A glutamate juts from a helix on this acylphosphatase from a Dependentiae bacterium, at an acidic site bordered by a strand and a patch of hydrophobic side chains. Our binder is a helical miniprotein of 85 residues. All structures and outcomes here are computed, and none comes from an assay.

The target: MKKCLKIMFSGDIPENFLKKSVQKYAQDLEIEGTAQHISSDQGVKIIACGLIETVEELLDVIHKEAAKIGIEDIQIEPFIKEKDYRGVFRIIE

The starting binder: QSAEERRYWLNEMIYRQLLRLRRAAQRGEDPKYLAIRFRSVRRDYERHGSSGREGDSPELRRLNRKIRRLLQELERRLARLLRRQ

A model of the two together, with the target as the first chain:
């Protein structure tokens, strides 16, 4: 069964973080969803849907990469998928 | 899914992240970054994982006990590892 996770954090996040540290791994893990910068909060919002084990692995990667840039306040929110992401993970500009 | 099922799922994800942190510490990964990751997971648990609501199922109560024991274990382990550096 596919599960969805919303992952949110804010801080001094490099411009290429979502591309290098999120999208690449999500695509390798066959996770679908989106990632976007939230300009009003200087943060990011990541939606990741897939098998629970693969979403868990992506979350681990995100924690690991975020720690390297000093982020220590990541919120997760599990939810039931209501949208079809058409099997892709993309960054929303 | 009910609110309790979502709460259980959140706590289960938190527990699994803590287990991954324990394995990383056992493998000798850099405790400076492990401590940052630990604080992030602990904060998420404290804000969103531990509900305080009456009527939590026996399963959810047991999971929370496991999480709290693992938080204590990791806090002590990481403090020790940081002192060695």
């Amino acid at each position: 069964m596919k599960k969805c996770l919303k992952i949110m954090f804010s801080g001094d996040i490099p411009e290429n973080f979502l591309k290098k540290s999120v999208q690449k791994y999500a695509q390798d893990l066959e996770i679908e969803g989106t990632a976007q910068h939230i300009s009003s909060d200087q943060g990011v919002k990541i939606i990741a849907c897939g098998l629970i084990e693969t979403v868990e692995e992506l979350l681990d990667v995100i924690h690991k990469e975020a720690a390297k840039i000093g982020i220590e306040d990541i919120q997760i929110e599990p939810f039931i998928k209501e949208k079809d992401y058409r099997g892709v993970f993309r960054i929303i500009e | 899914q009910s609110a309790e099922e979502r709460r259980y799922w959140l706590n289960e994800m938190i527990y699994r992240q803590l287990l991954r942190l324990r394995r990383a510490a056992q493998r000798g990964e850099d405790p400076k970054y492990l401590a940052i990751r630990f604080r992030s997971v602990r904060r998420d648990y404290e804000r969103h994982g531990s509900s305080g609501r009456e009527g939590d199922s026996p399963e959810l109560r047991r999971l929370n006990r496991k999480i709290r024991r693992l938080l204590q274990e990791l806090e002590r382990r990481l403090a020790r590892l940081l002192r060695r550096q």

Every edit is to the binder, and each variant is compared with the parent sequence, the best design up to that point.

How does a variant with leucine in place of Gln1, tyrosine in place of Trp9 and lysine in place of Ser40 rate?

Prediction: very harmful, most likely. In the parent sequence, Gln1 touches the target's Ile80, Trp9 on the first helix rests against its Lys3, Pro78 and Phe79, and Ser40 on the second hydrogen-bonds to its Ile74 backbone. The variant finds no reliable pose, so the cause is unclear.

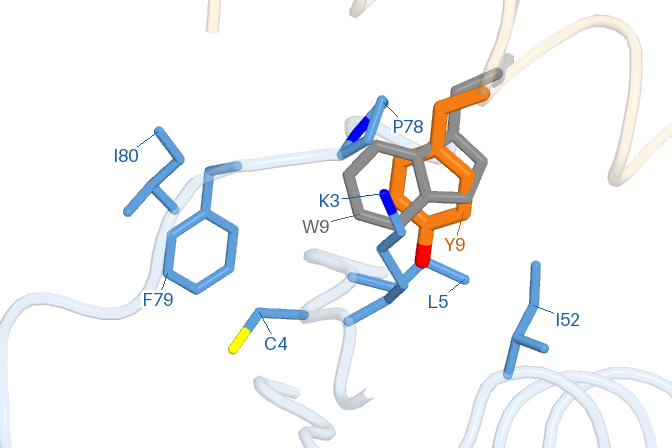
Tyrosine in place of Trp9 near target Lys3, Pro78 and Phe79, with the old side chain gray, the new one orange and target residues blue. Each close-up shows one of several predicted models, with close polar atoms joined by dashes; some don't hold up in repeat predictions, and the text doesn't count them.

What's the verdict on proline in place of Gln1 and Arg39, leucine in place of Arg37 and glycine in place of Asp44?

Prediction: unfavorable, with much weaker binding. Salt bridges from Arg37 to target Asp60 and from Arg39 to target Glu72 disappear, as does Asp44's hydrogen bond to the target's Ile76 backbone. Proline and glycine may also destabilize the second helix.

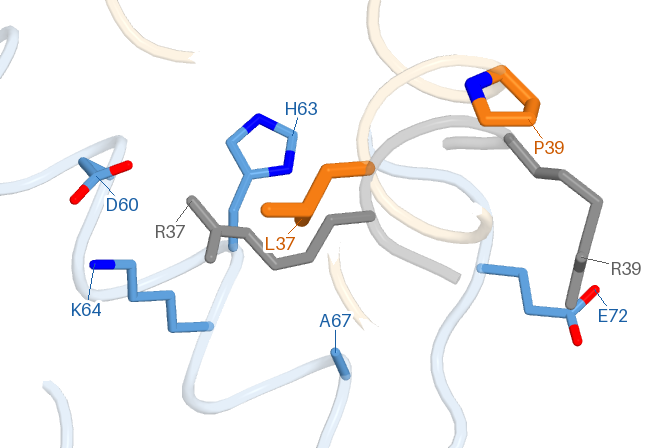
Leucine in place of Arg37 and proline in place of Arg39, near target Asp60, His63 and Glu72.

Would valine in place of Gln1, glutamate in place of Trp9 and tyrosine in place of Arg43 hurt the binder's grip?

Prediction: yes, severely. Glu9 pairs with the target's Lys3 but leaves its Phe79, Val1 leaves its Ile80, and Tyr43 loses arginine's hydrogen bond to its Glu72 backbone. The new salt bridge apparently cannot cover these losses.

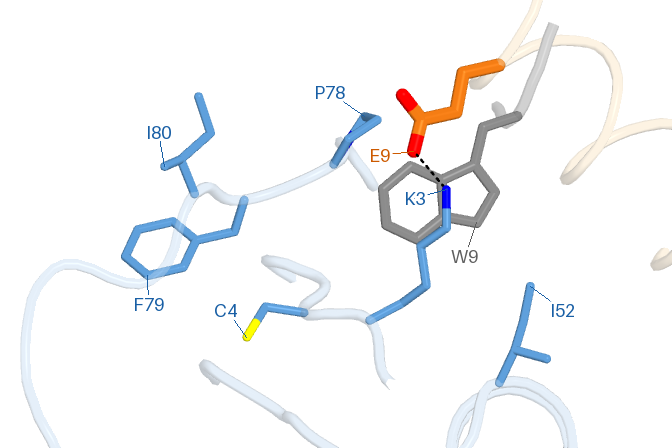
Glutamate in place of Trp9, near target Lys3, Pro78 and Phe79.

Before I order histidine in place of Arg16, serine in place of Gln17 and glutamate in place of Arg62, do they hurt binding?

Prediction: yes, binding suffers badly. His16 has only a hydrogen bond and packing with target Glu56, where arginine had a salt bridge, and Ser17 falls short of target Leu59. Position 62, on the third helix, has no lasting contact either way. The lost charge pair is a plausible cause.

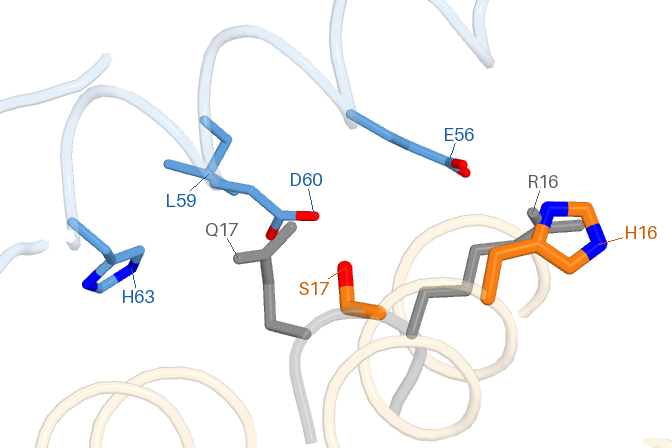
Histidine in place of Arg16 and serine in place of Gln17, near target Glu56 and Leu59.

What verdict would you give alanine in place of Arg16?

Prediction: unfavorable; binding drops sharply. Alanine has neither the reach nor the charge to engage target Glu56, and the model cannot place the binder with confidence. This lone edit shows that the starting design depends on Arg16.

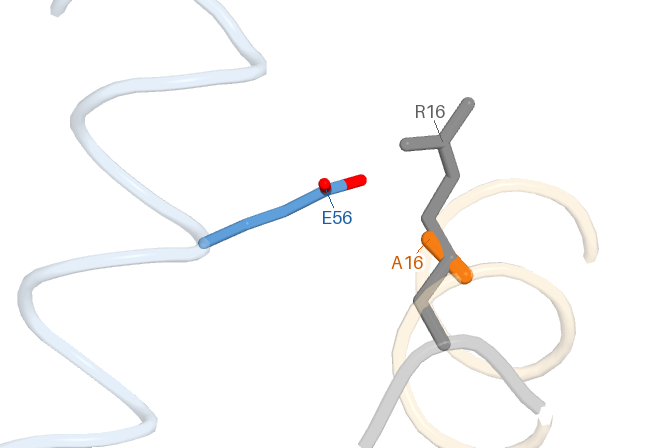
Alanine in place of Arg16, beside target Glu56.

How does methionine in place of Tyr33 rate?

Prediction: beneficial, most likely. On the second helix, tyrosine touched target Ala67, and methionine adds target Lys64. A flexible, nonpolar chain may fit better along the lysine's hydrocarbon stem. This variant becomes the parent sequence.

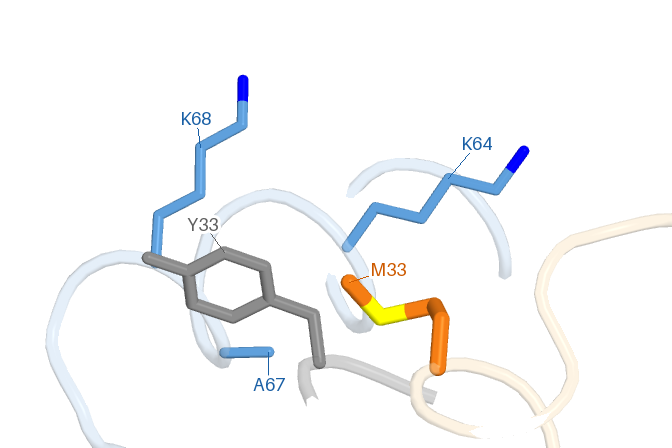
Methionine in place of Tyr33, near target Lys64 and Ala67.

What's the verdict on glutamine in place of Arg37 and leucine in place of Arg39 and Arg47?

Prediction: unfavorable, with far weaker binding. These arginines paired with the target's Asp60, Glu72 and Asp73, respectively, and without them no convincing pose emerges. Removing so much positive charge opposite an acidic surface probably explains it.

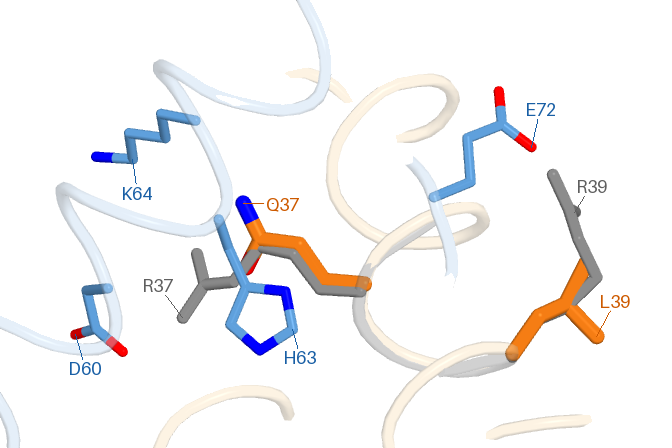
Glutamine in place of Arg37 and leucine in place of Arg39, overlaid on the earlier pose near target Asp60 and Glu72.

Would tryptophan in place of Glu12, leucine in place of Met13, tyrosine in place of Arg16 and isoleucine in place of Gln17 hurt the grip?

Prediction: yes, it would weaken. Trp12 only grazes target Ile52, Leu13 loses methionine's contacts with target Ile52 and Pro78, and Ile17 moves from target Leu59 to Glu56. Tyr16 lies against that glutamate without a salt bridge. Surrounding a carboxylate with hydrophobic groups is probably costly.

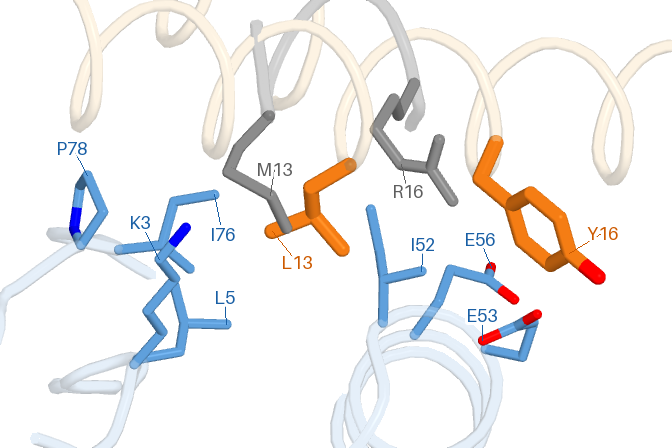
Leucine in place of Met13 and tyrosine in place of Arg16, near target Leu5, Ile52 and Glu56.

Before I order lysine in place of Arg16, asparagine in place of Arg47 and tyrosine in place of His48, does binding suffer?

Prediction: yes, greatly. Lys16 keeps the salt bridge to target Glu56 but leaves target Ile52. Asn47 loses the bridge to target Asp73, and Tyr48 merely leans on target Gln75, where histidine made a hydrogen bond. Keeping the charge at position 16 is not enough here.

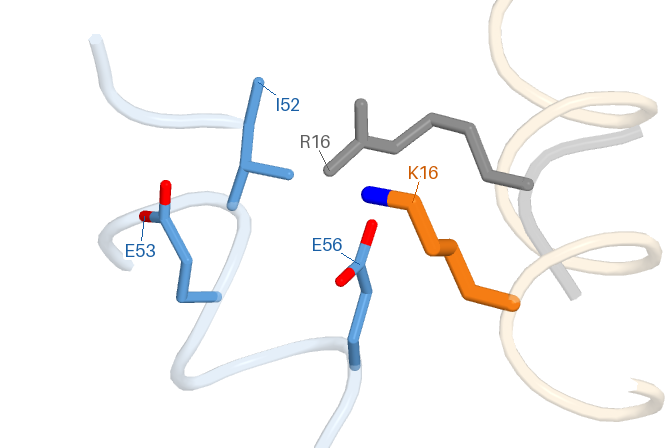
Lysine in place of Arg16, near target Ile52 and Glu56.

What verdict would you give isoleucine in place of Trp9, valine in place of Gln17 and tyrosine in place of His48?

Prediction: unfavorable; binding falls steeply. The parent sequence has Trp9 spanning target Pro78 to Ile80, Gln17 on target Leu59 and His48 bonded to target Gln75. The variant has no dependable pose to compare, though isoleucine and valine are both less suited to a helix.

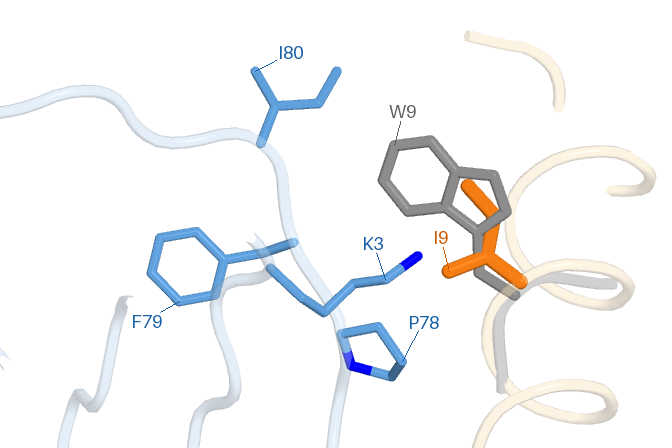
Isoleucine in place of Trp9, overlaid on the earlier pose near target Pro78, Phe79 and Ile80.

How do histidine in place of Trp9, alanine in place of Arg37 and lysine in place of Ser40 rate?

Prediction: very harmful, most likely. The edits shrink the ring at position 9, remove a partner of target Asp60 and put a long, charged chain beside the target's Ile74 backbone. With no trustworthy pose, their effects cannot be separated.

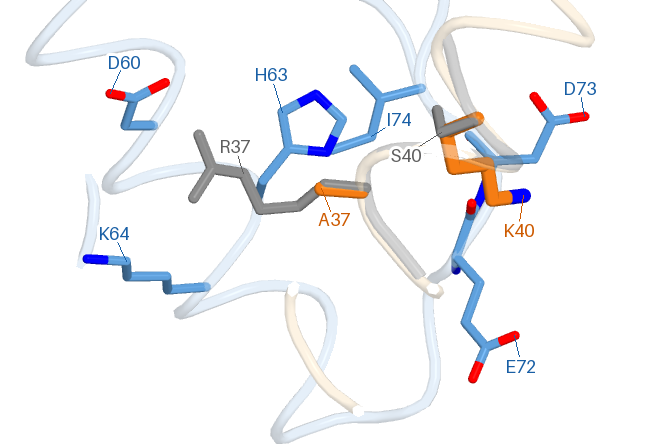
Lysine in place of Ser40 and alanine in place of Arg37, overlaid on the earlier pose near target Asp60 and Ile74.

What's the verdict on phenylalanine in place of Trp9 and Leu10, with asparagine in place of Ser40?

Prediction: favorable, with stronger binding. The binder shifts, and Phe9 sits among the target's Lys3, Cys4, Ile52 and Val55, away from tryptophan's old spot. Phe10 keeps leucine's contacts with target Ile76 and Pro78 and adds Leu5 and Glu77. Asn40 bonds to the target's Glu72 backbone, while Met33 loses contact. The paired rings may fill the hydrophobic patch better, and all three edits carry forward.

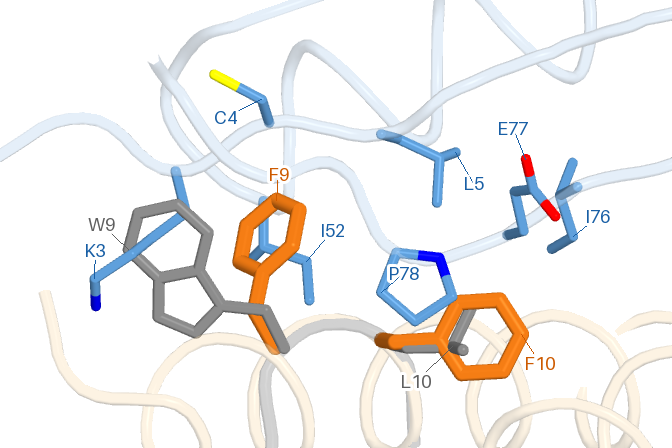
Phenylalanine in place of Trp9 and Leu10 near target Leu5, Ile52 and Pro78, with the old binder overlaid on the new pose.

Would valine in place of Met13, serine in place of Gln17, asparagine in place of Asp44 and serine in place of Arg53 hurt the grip?

Prediction: no, it would improve. Val13 gives up methionine's broad packing, keeping only target Glu56, and Ser17 trades target Leu59 for a hydrogen bond to that glutamate. Asn44 bonds to the target backbone at Ile74 as well as Ile76, plausibly because an amide can donate hydrogen bonds as well as accept them. Ser53, in a binder loop, stays off the target. Ser17 also appeared in a losing variant, so context seems to matter. All four edits join the parent sequence.

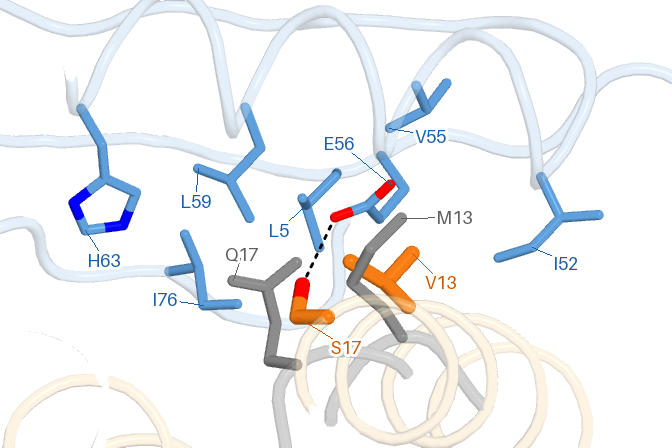
Valine in place of Met13 and serine in place of Gln17, near target Glu56 and Leu59.

Before I order lysine in place of Arg6, methionine in place of Phe9, tyrosine in place of Asn40 and histidine in place of Arg43, do they hurt binding?

Prediction: no, they are essentially neutral. In a shifted pose, Lys6 lets go of target Phe79 and Ile80, Met9 moves to target Pro78 and Phe79, and His43 loses the salt bridge to target Asp73. Tyr40 packs widely and bonds to the target backbone at Ala67 and Ile71, perhaps offsetting the losses. The parent sequence stays.

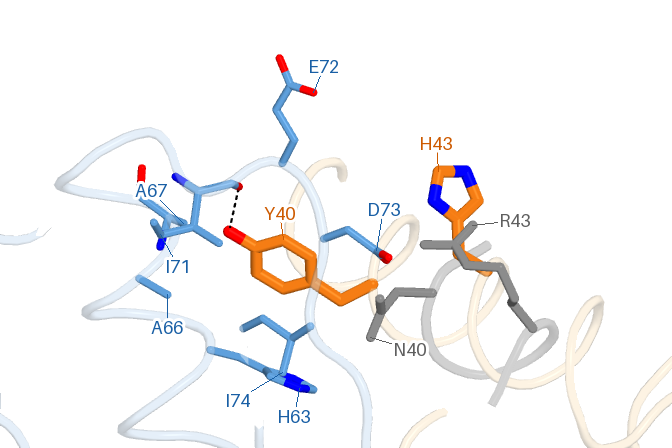
Tyrosine in place of Asn40 and histidine in place of Arg43, near target Ala67, Ile71 and Asp73.

What verdict would you give glutamine in place of Glu5?

Prediction: neutral; binding is flat. Either side chain only brushes target Lys3, so this charge seems to matter little. The edit is not kept.

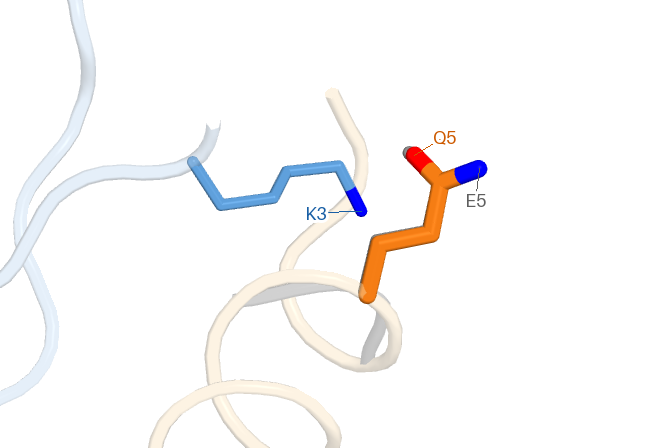
Glutamine in place of Glu5, beside target Lys3.

How do leucine in place of Glu5 and Phe9, isoleucine in place of Phe10 and alanine in place of Glu12 rate?

Prediction: very harmful, most likely. The pose shifts, and Leu9 and Ile10 touch only target Pro78. Leu5 leaves the target's Lys3 and Ala12 leaves its Ile52. The smaller side chains probably underfill the patch that the rings covered.

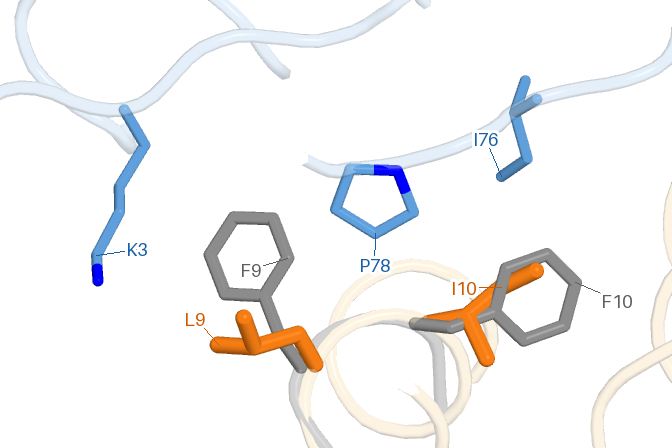
Leucine in place of Phe9 and isoleucine in place of Phe10 near target Ile76 and Pro78, with the old binder overlaid on the new pose.

The best design carries Phe9, Phe10, Val13, Ser17, Met33, Asn40, Asn44 and Ser53. It is predicted to bind far better than the start, with a confidently modelled interface.

Its sequence: QSAEERRYFFNEVIYRSLLRLRRAAQRGEDPKMLAIRFRNVRRNYERHGSSGSEGDSPELRRLNRKIRRLLQELERRLARLLRRQ

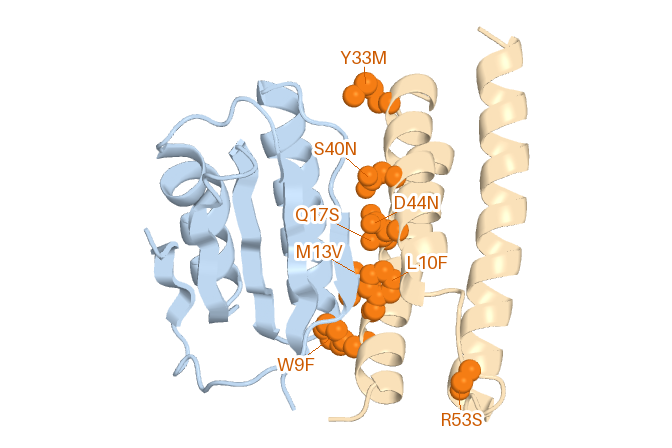
The final complex, with the target pale blue, the binder pale orange and side chains that differ from the start as orange spheres.

For this target, the predictions favor phenylalanines at binder positions 9 and 10, covering the target's Leu5, Ile52, Val55, Ile76 and Pro78. They favor arginines at 16, 20, 37 and 43, facing its acidic Glu56, Asp60 and Asp73. Short polar side chains complete the interface, with Ser17 bonding to target Glu56 and asparagines at 40 and 44 bonding to the target backbone at Ile74 and Ile76.

They disfavor alanine at 16, stripping arginines from the second helix, putting proline or glycine within it, lysine at 40 and shrinking both phenylalanines. Apart from the first, these warnings come from combined edits, so they are less certain for any one position.